# Mutating an antibody against a peptidyl-prolyl isomerase

The target is a peptidyl-prolyl cis-trans isomerase from Actinomycetota, and the binder is an antibody Fv. All structures and outcomes here are computed rather than measured, so read each binding effect as a prediction.

Target: MPVKKGDTVFVHYSGKLEDGMEFDSSEGRDPLAFEVGSGQVVLGFDEAVIGMEEGEKKDVTISPENGYGEYKQELMKDFSRSMLGTNQVTEGQTVQLQTPDDQVVSATVYKLSDDVVTFDFNHPLAGKTLCFEIELVGIK

Starting design: VH: EVQLQQSGPDLVKPGASVKISCKTSGYTSTFYIYHWVKQSHGKSLEWIGGIDFYFGYTSYNQKFKDKATMTVDKSSSTGYMELRSLTSEDSAVYYCTRSRGLIYNSFIFEYWGQGTLVTVSS VL: DIQMTQTTSSLSASLGDRVTITCSASQGISYRLNWYQQKPDGTVKLLIYYTDTLASGVPSRFSGSGSGTDYSLTISNLEPEDIATYYCQQGKSAPPTFGGGTKLEIK

Binder residues are marked HC (heavy chain) or LC (light chain), and unmarked residues are the target's. Numbering is sequential along each chain.

In the starting model, CDR-H3 sets HC L102 and HC I103 against a largely hydrophobic patch around L32. CDR-H1 meets F23 and D24, while CDR-H2 lies along S106, H123 and P124. The light chain covers F10 and forms salt bridges with E35 and K140. This design is the first running best.

## Mutant 1

HC I51 grazes Q96, and HC L102 rests against Y13, L32 and F45. Is HC I51→Y + HC L102→Y expected to weaken or strengthen the grip?

Prediction: It weakens it greatly. No reliable pose emerges. Tyrosine may be too large for the leucine's site, but neither mutation is tested alone.

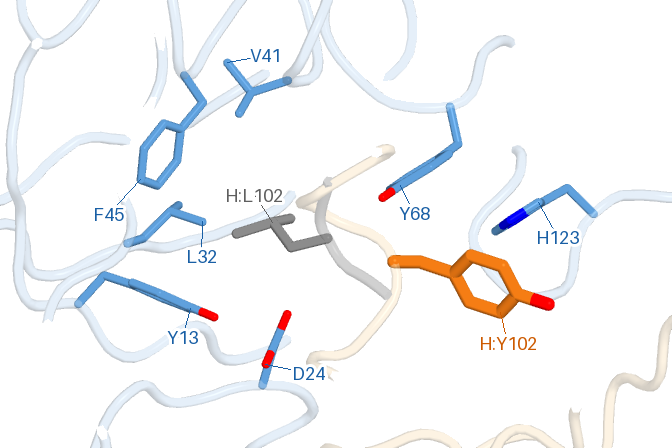
HC L102→Y near Y13, L32 and F45, with the old side chain gray, the new one orange and target residues blue. Dashes in these pictures mark polar contacts in a single prediction; a bond that most other predictions lack is treated as absent in the text.

## Mutant 2

HC F55 touches H123 and P124, and its backbone hydrogen-bonds to S106. HC R98 lies near the like-charged R29. Could HC F55→L + HC R98→K weaken the modelled interaction?

Prediction: Unlikely; it should stay similar. Leucine keeps those contacts, and lysine has no steady partner. An aromatic ring seems dispensable here, but the pair is not carried forward.

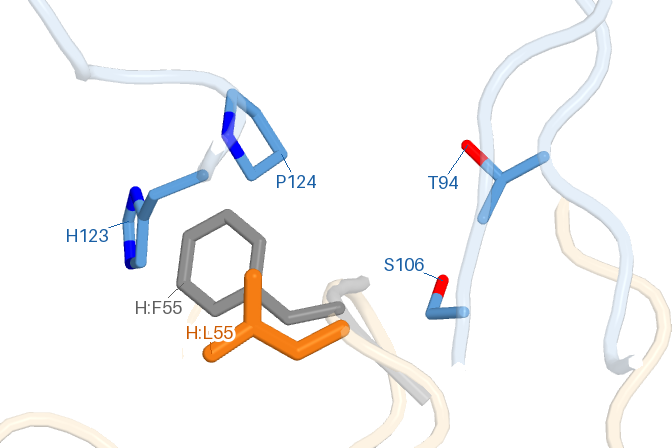
HC F55→L near S106, H123 and P124.

## Mutant 3

HC R100 leans on L32 and the like-charged R29, and hydrogen-bonds to the D30 backbone. Where do you expect HC R100→F to belong: stronger binder, weaker binder or no change?

Prediction: Much weaker binder. The model cannot place it with confidence. Arginine's hydrogen bond and flexible reach may outweigh any repulsion from R29.

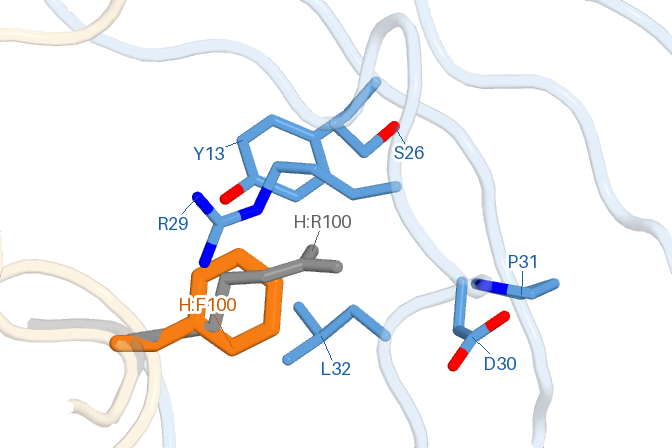
HC R100→F near R29, D30 and L32.

## Mutant 4

HC F31 contacts F23, D24, Y68 and L125, while HC L102 meets Y13, L32 and F45. What verdict would you predict for HC F31→R + HC L102→I?

Prediction: Unfavourable; binding goes down. The pose is uncertain. A charge among hydrophobic neighbours or isoleucine's different branching could be responsible.

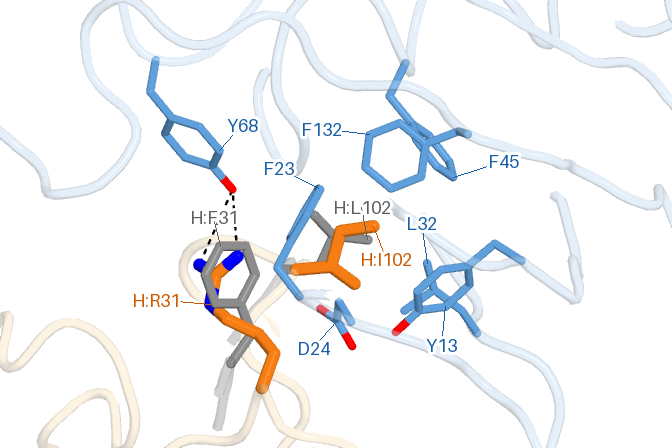
HC F31→R + HC L102→I near Y13, F23, D24, L32 and F45.

## Mutant 5

HC Y27 brushes S25, and HC L102 sits among Y13, L32 and F45. Is predicted binding lost with HC Y27→H + HC L102→R?

Prediction: Yes, it declines steeply. No dependable pose results. Burying arginine in a hydrophobic patch is a plausible cause, though histidine may contribute.

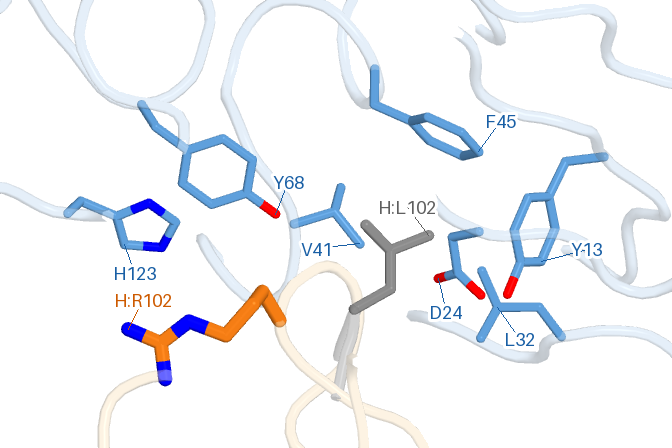
HC L102→R, laid onto the earlier pose, near Y13, L32 and F45.

## Mutant 6

HC Y54 rests on P124. Would you expect HC Y54→L to weaken or strengthen the grip?

Prediction: It strengthens it greatly, and this becomes the running best. Leucine reaches both P124 and L125. New hydrogen bonds join HC Y27 to D24 and HC S29 to the F23 backbone, and HC E110 no longer lies close to the like-charged D30. The smaller, nonpolar side chain may let neighbouring loops settle more snugly.

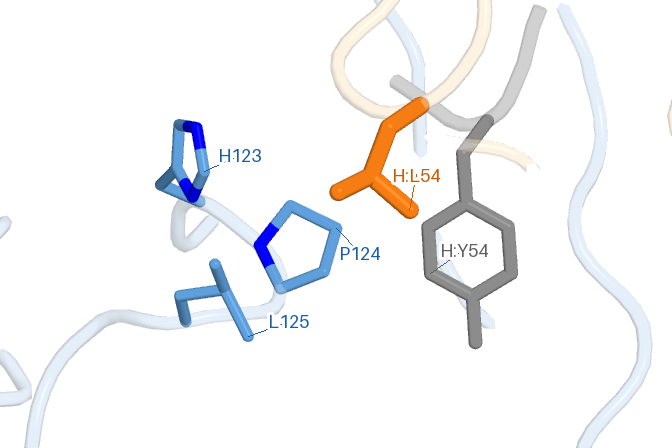
HC Y54→L near H123, P124 and L125.

## Mutant 7

HC F31 touches F23, D24, Y68 and L125. HC Y104 lies against Q40, and their backbones share a hydrogen bond. Could HC F31→K + HC Y104→T weaken the modelled interaction?

Prediction: Yes, it likely weakens it severely. There is no trustworthy pose to inspect. Lost aromatic packing at either site, or the added charge, may be the cost.

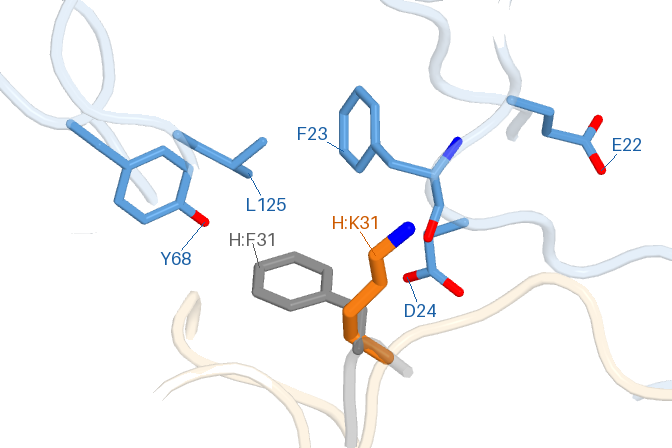
HC F31→K, laid onto the earlier pose, near F23, D24, Y68 and L125.

## Mutant 8

HC F31 nestles among F23, D24, Y68 and L125. In which predicted bin does HC F31→Y fall: stronger binder, weaker binder or no change?

Prediction: Much weaker binder. Tyrosine hydrogen-bonds to Y68 and gains a backbone bond with F23, but leaves L125. Although HC F55 picks up L125, HC L54 loses both P124 and L125, and HC Y27 loses its bond to D24. Accommodating one hydroxyl apparently undoes much of what mutant 6 gained.

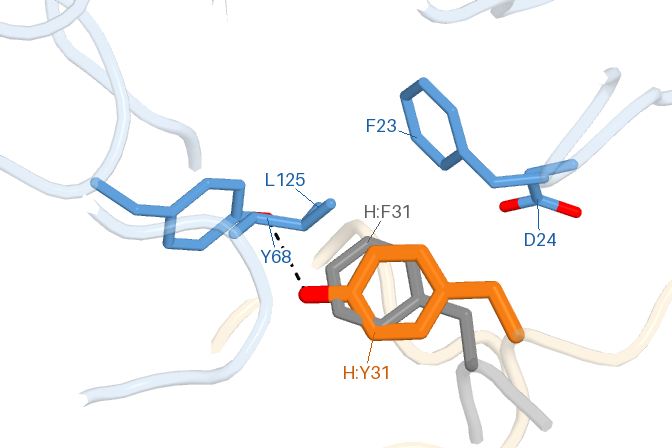
HC F31→Y near F23, D24, Y68 and L125.

## Mutant 9

LC T53 touches F10 and hydrogen-bonds to K140. What is your verdict on LC T53→W for modelled binding?

Prediction: Favourable; binding goes up, and the mutation joins the running best. Tryptophan gives up the hydrogen bond but spreads across F10, P31, V137 and G138. Covering this nonpolar surface probably more than repays the loss.

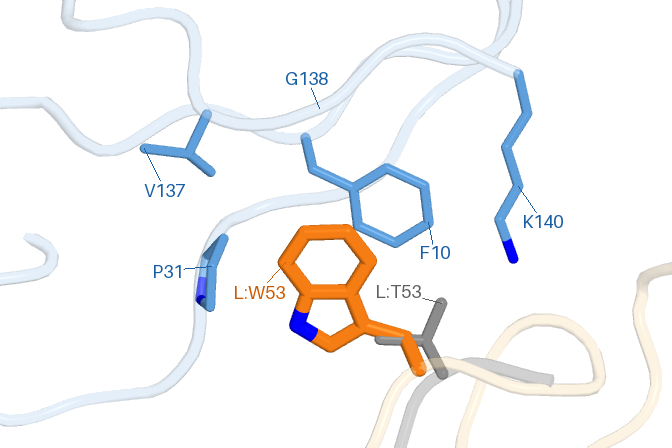
LC T53→W near F10, P31, V137, G138 and K140.

## Mutant 10

HC L102 now contacts Y13, L32, F45 and F132, and HC Y111 hydrogen-bonds to R29. Is computed binding lost with HC L102→Y + HC Y111→D?

Prediction: Yes, it falls sharply. The pose shifts: HC Y102 lies against H123, with backbone hydrogen bonds to D24 and Y68, while HC D111 finds no lasting contact. HC L54 also loses P124. As in mutant 1, tyrosine may not fit the leucine's pocket, but a second mutation again clouds the cause.

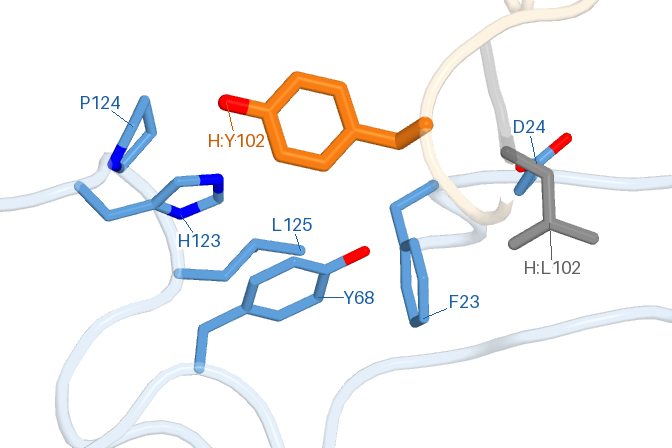
HC L102→Y near D24, Y68 and H123, with the old binder laid onto the new pose.

## Mutant 11

HC I103 lies against L32, F34 and Q40. Does HC I103→V weaken or strengthen the predicted grip?

Prediction: Neither; it is essentially unchanged. Valine reaches the same residues, suggesting that isoleucine's extra carbon adds little. The running best keeps isoleucine.

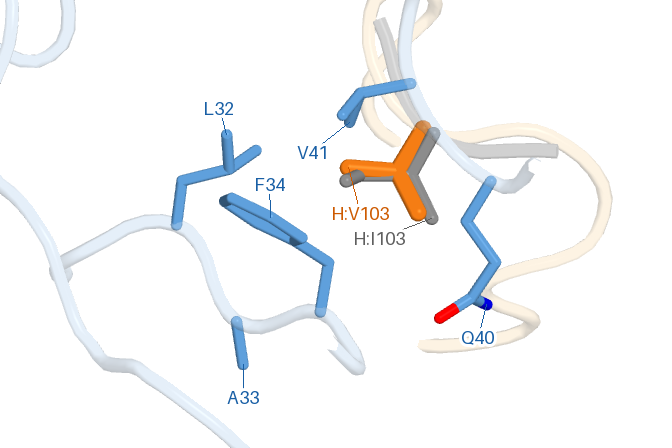
HC I103→V near L32, F34 and Q40.

## Mutant 12

LC T51 has no consistent contact with the target. Could LC T51→A weaken the modelled interaction?

Prediction: Unlikely; it should stay similar. Alanine only skims K140, so this position seems peripheral. The mutation is not kept.

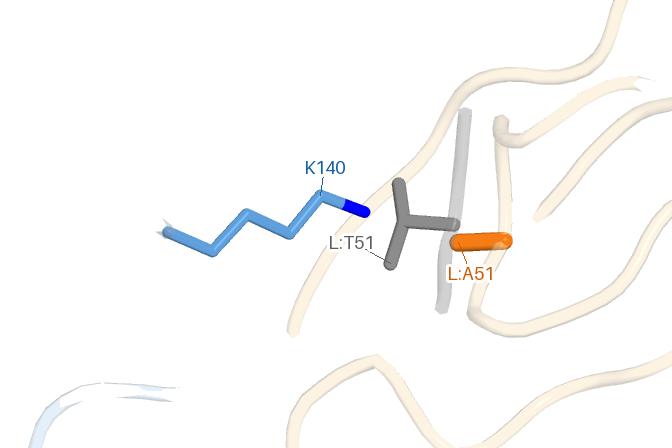
LC T51→A near K140.

## Mutant 13

The framework residue LC Y49 touches F10, D30 and A33 and hydrogen-bonds to the P31 backbone. Would you predict a stronger binder, a weaker binder or no change from LC Y49→F?

Prediction: No change. Phenylalanine loses the hydrogen bond but keeps the packing and extends it to P31. The ring appears to matter more than the hydroxyl. The running best retains tyrosine.

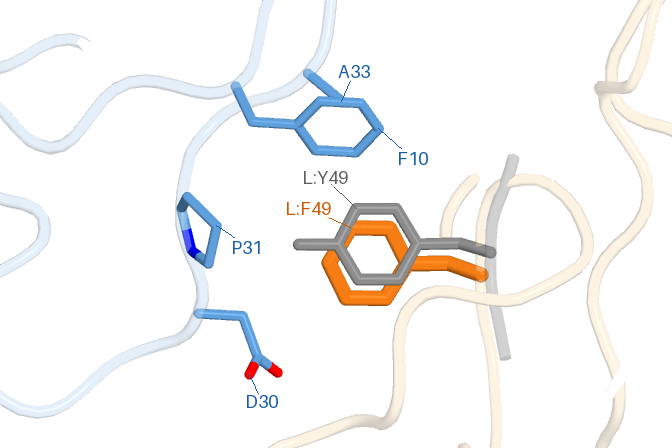
LC Y49→F near F10, D30, P31 and A33.

## Mutant 14

HC F31 contacts F23, D24, Y68 and L125, and the LC S56 backbone hydrogen-bonds to D30. What verdict do you expect for HC F31→L + LC S56→N?

Prediction: Favourable; binding rises, and both mutations enter the running best. Leucine touches just F23 and D24. Asparagine keeps the backbone bond, rests against D30 and adds a hydrogen bond to the R29 backbone. The gain could come from those additions, an easier fit for leucine, or both.

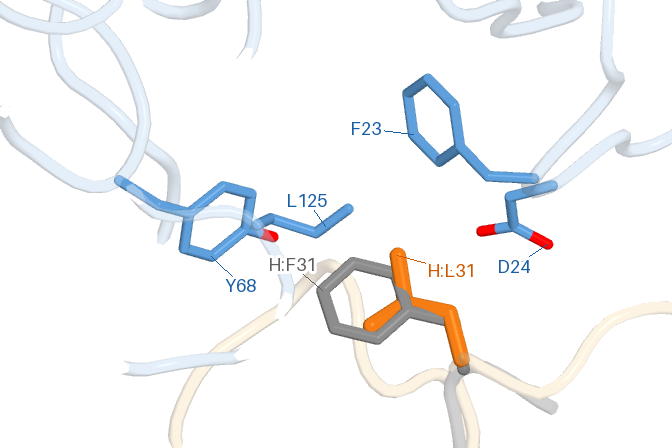
HC F31→L near F23, D24, Y68 and L125.

## Mutant 15

LC D52 forms a salt bridge with K140. Is predicted binding lost with LC D52→Q?

Prediction: Yes, it drops greatly. Neutral glutamine hardly reaches K140, and HC Y111 loses its hydrogen bond to R29. New CDR-H1 contacts with F23 and D24 do not compensate, suggesting that the charge pair is an important anchor.

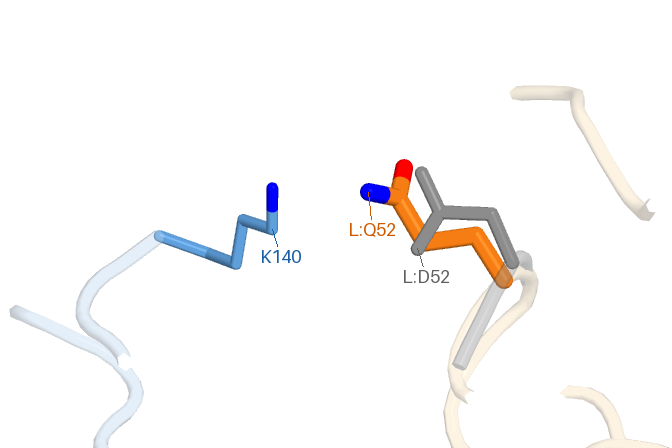
LC D52→Q near K140.

## Mutant 16

HC I103 still meets L32, F34 and Q40 in the updated running best. Should HC I103→V weaken or strengthen the modelled grip here?

Prediction: Neither; it stays about the same. Valine preserves those contacts. HC Y104 gains a backbone hydrogen bond to Q40 and HC Y111 settles against R29, without evident benefit. Isoleucine stays.

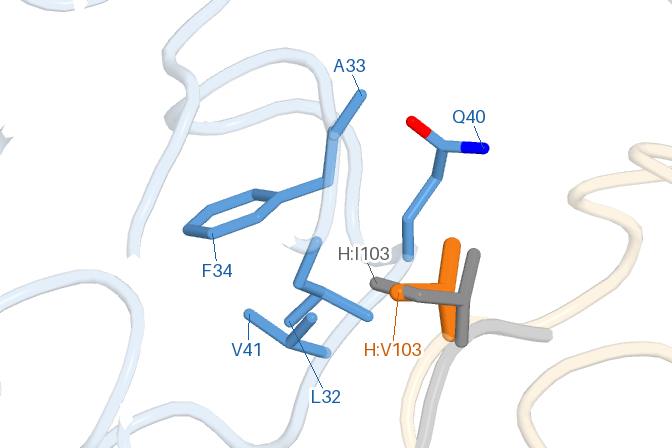
HC I103→V near L32, A33, F34, Q40 and V41.

## Mutant 17

HC L31 touches F23 and D24, while HC I103 contacts L32, F34 and Q40. Could HC L31→Y + HC I103→S weaken the computed interaction?

Prediction: Yes, it likely weakens it greatly. Tyrosine trades F23 for Y68, to which it hydrogen-bonds, and serine makes only glancing contacts. HC F55 loses packing against S106, A107 and F121. Tyrosine was already costly here in mutant 8, so serine's reduced packing cannot take the blame alone.

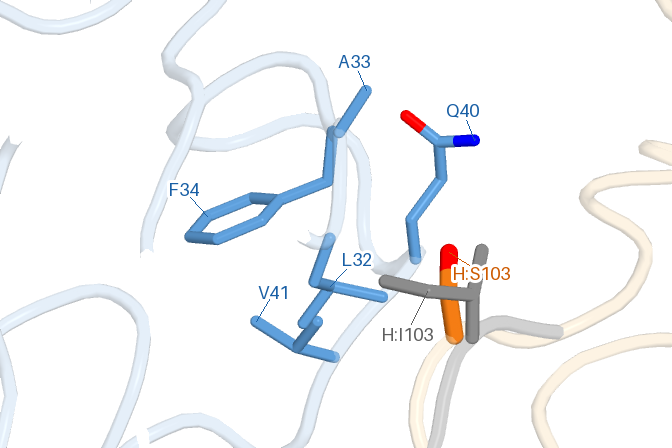
HC I103→S near L32, F34 and Q40.

## The best design and what the target wants

The overall best is mutant 14, which carries HC F31→L + HC Y54→L + LC T53→W + LC S56→N. It is predicted to bind far better than the start, with a confidently modelled interface.

Final design: VH: EVQLQQSGPDLVKPGASVKISCKTSGYTSTLYIYHWVKQSHGKSLEWIGGIDFLFGYTSYNQKFKDKATMTVDKSSSTGYMELRSLTSEDSAVYYCTRSRGLIYNSFIFEYWGQGTLVTVSS VL: DIQMTQTTSSLSASLGDRVTITCSASQGISYRLNWYQQKPDGTVKLLIYYTDWLANGVPSRFSGSGSGTDYSLTISNLEPEDIATYYCQQGKSAPPTFGGGTKLEIK

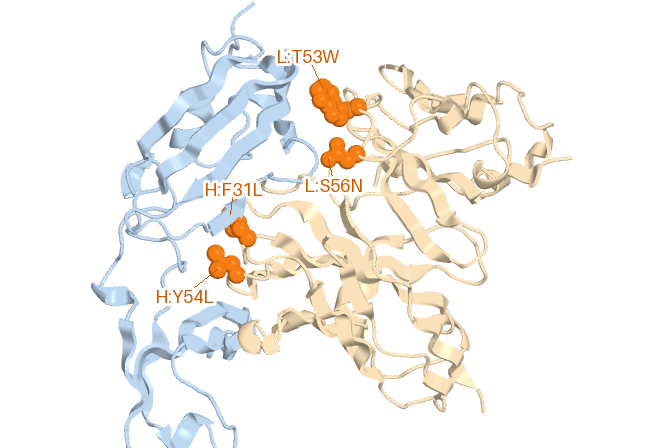
The final complex, with the target pale blue, the binder pale orange and side chains that differ from the start as orange spheres.

The predictions favour aliphatic side chains at the heavy chain's hydrophobic contacts: HC L102 among Y13, L32, F45 and F132, isoleucine or valine at HC 103, and HC L54 against P124 and L125. HC 31 accommodates phenylalanine or leucine, although leucine's gain is seen only together with LC N56.

On the light chain, they favour the broad ring of LC W53 over F10 and P31, and the negative charge of LC D52 opposite K140. Either tyrosine or phenylalanine serves at LC 49.

They disfavour tyrosine at HC 31, neutral glutamine at LC 52 and phenylalanine in place of HC R100, despite that arginine's like-charged neighbour. Positive charges at HC 31, replacements for HC L102 and serine at HC 103 also look risky, though that evidence comes only from paired mutations.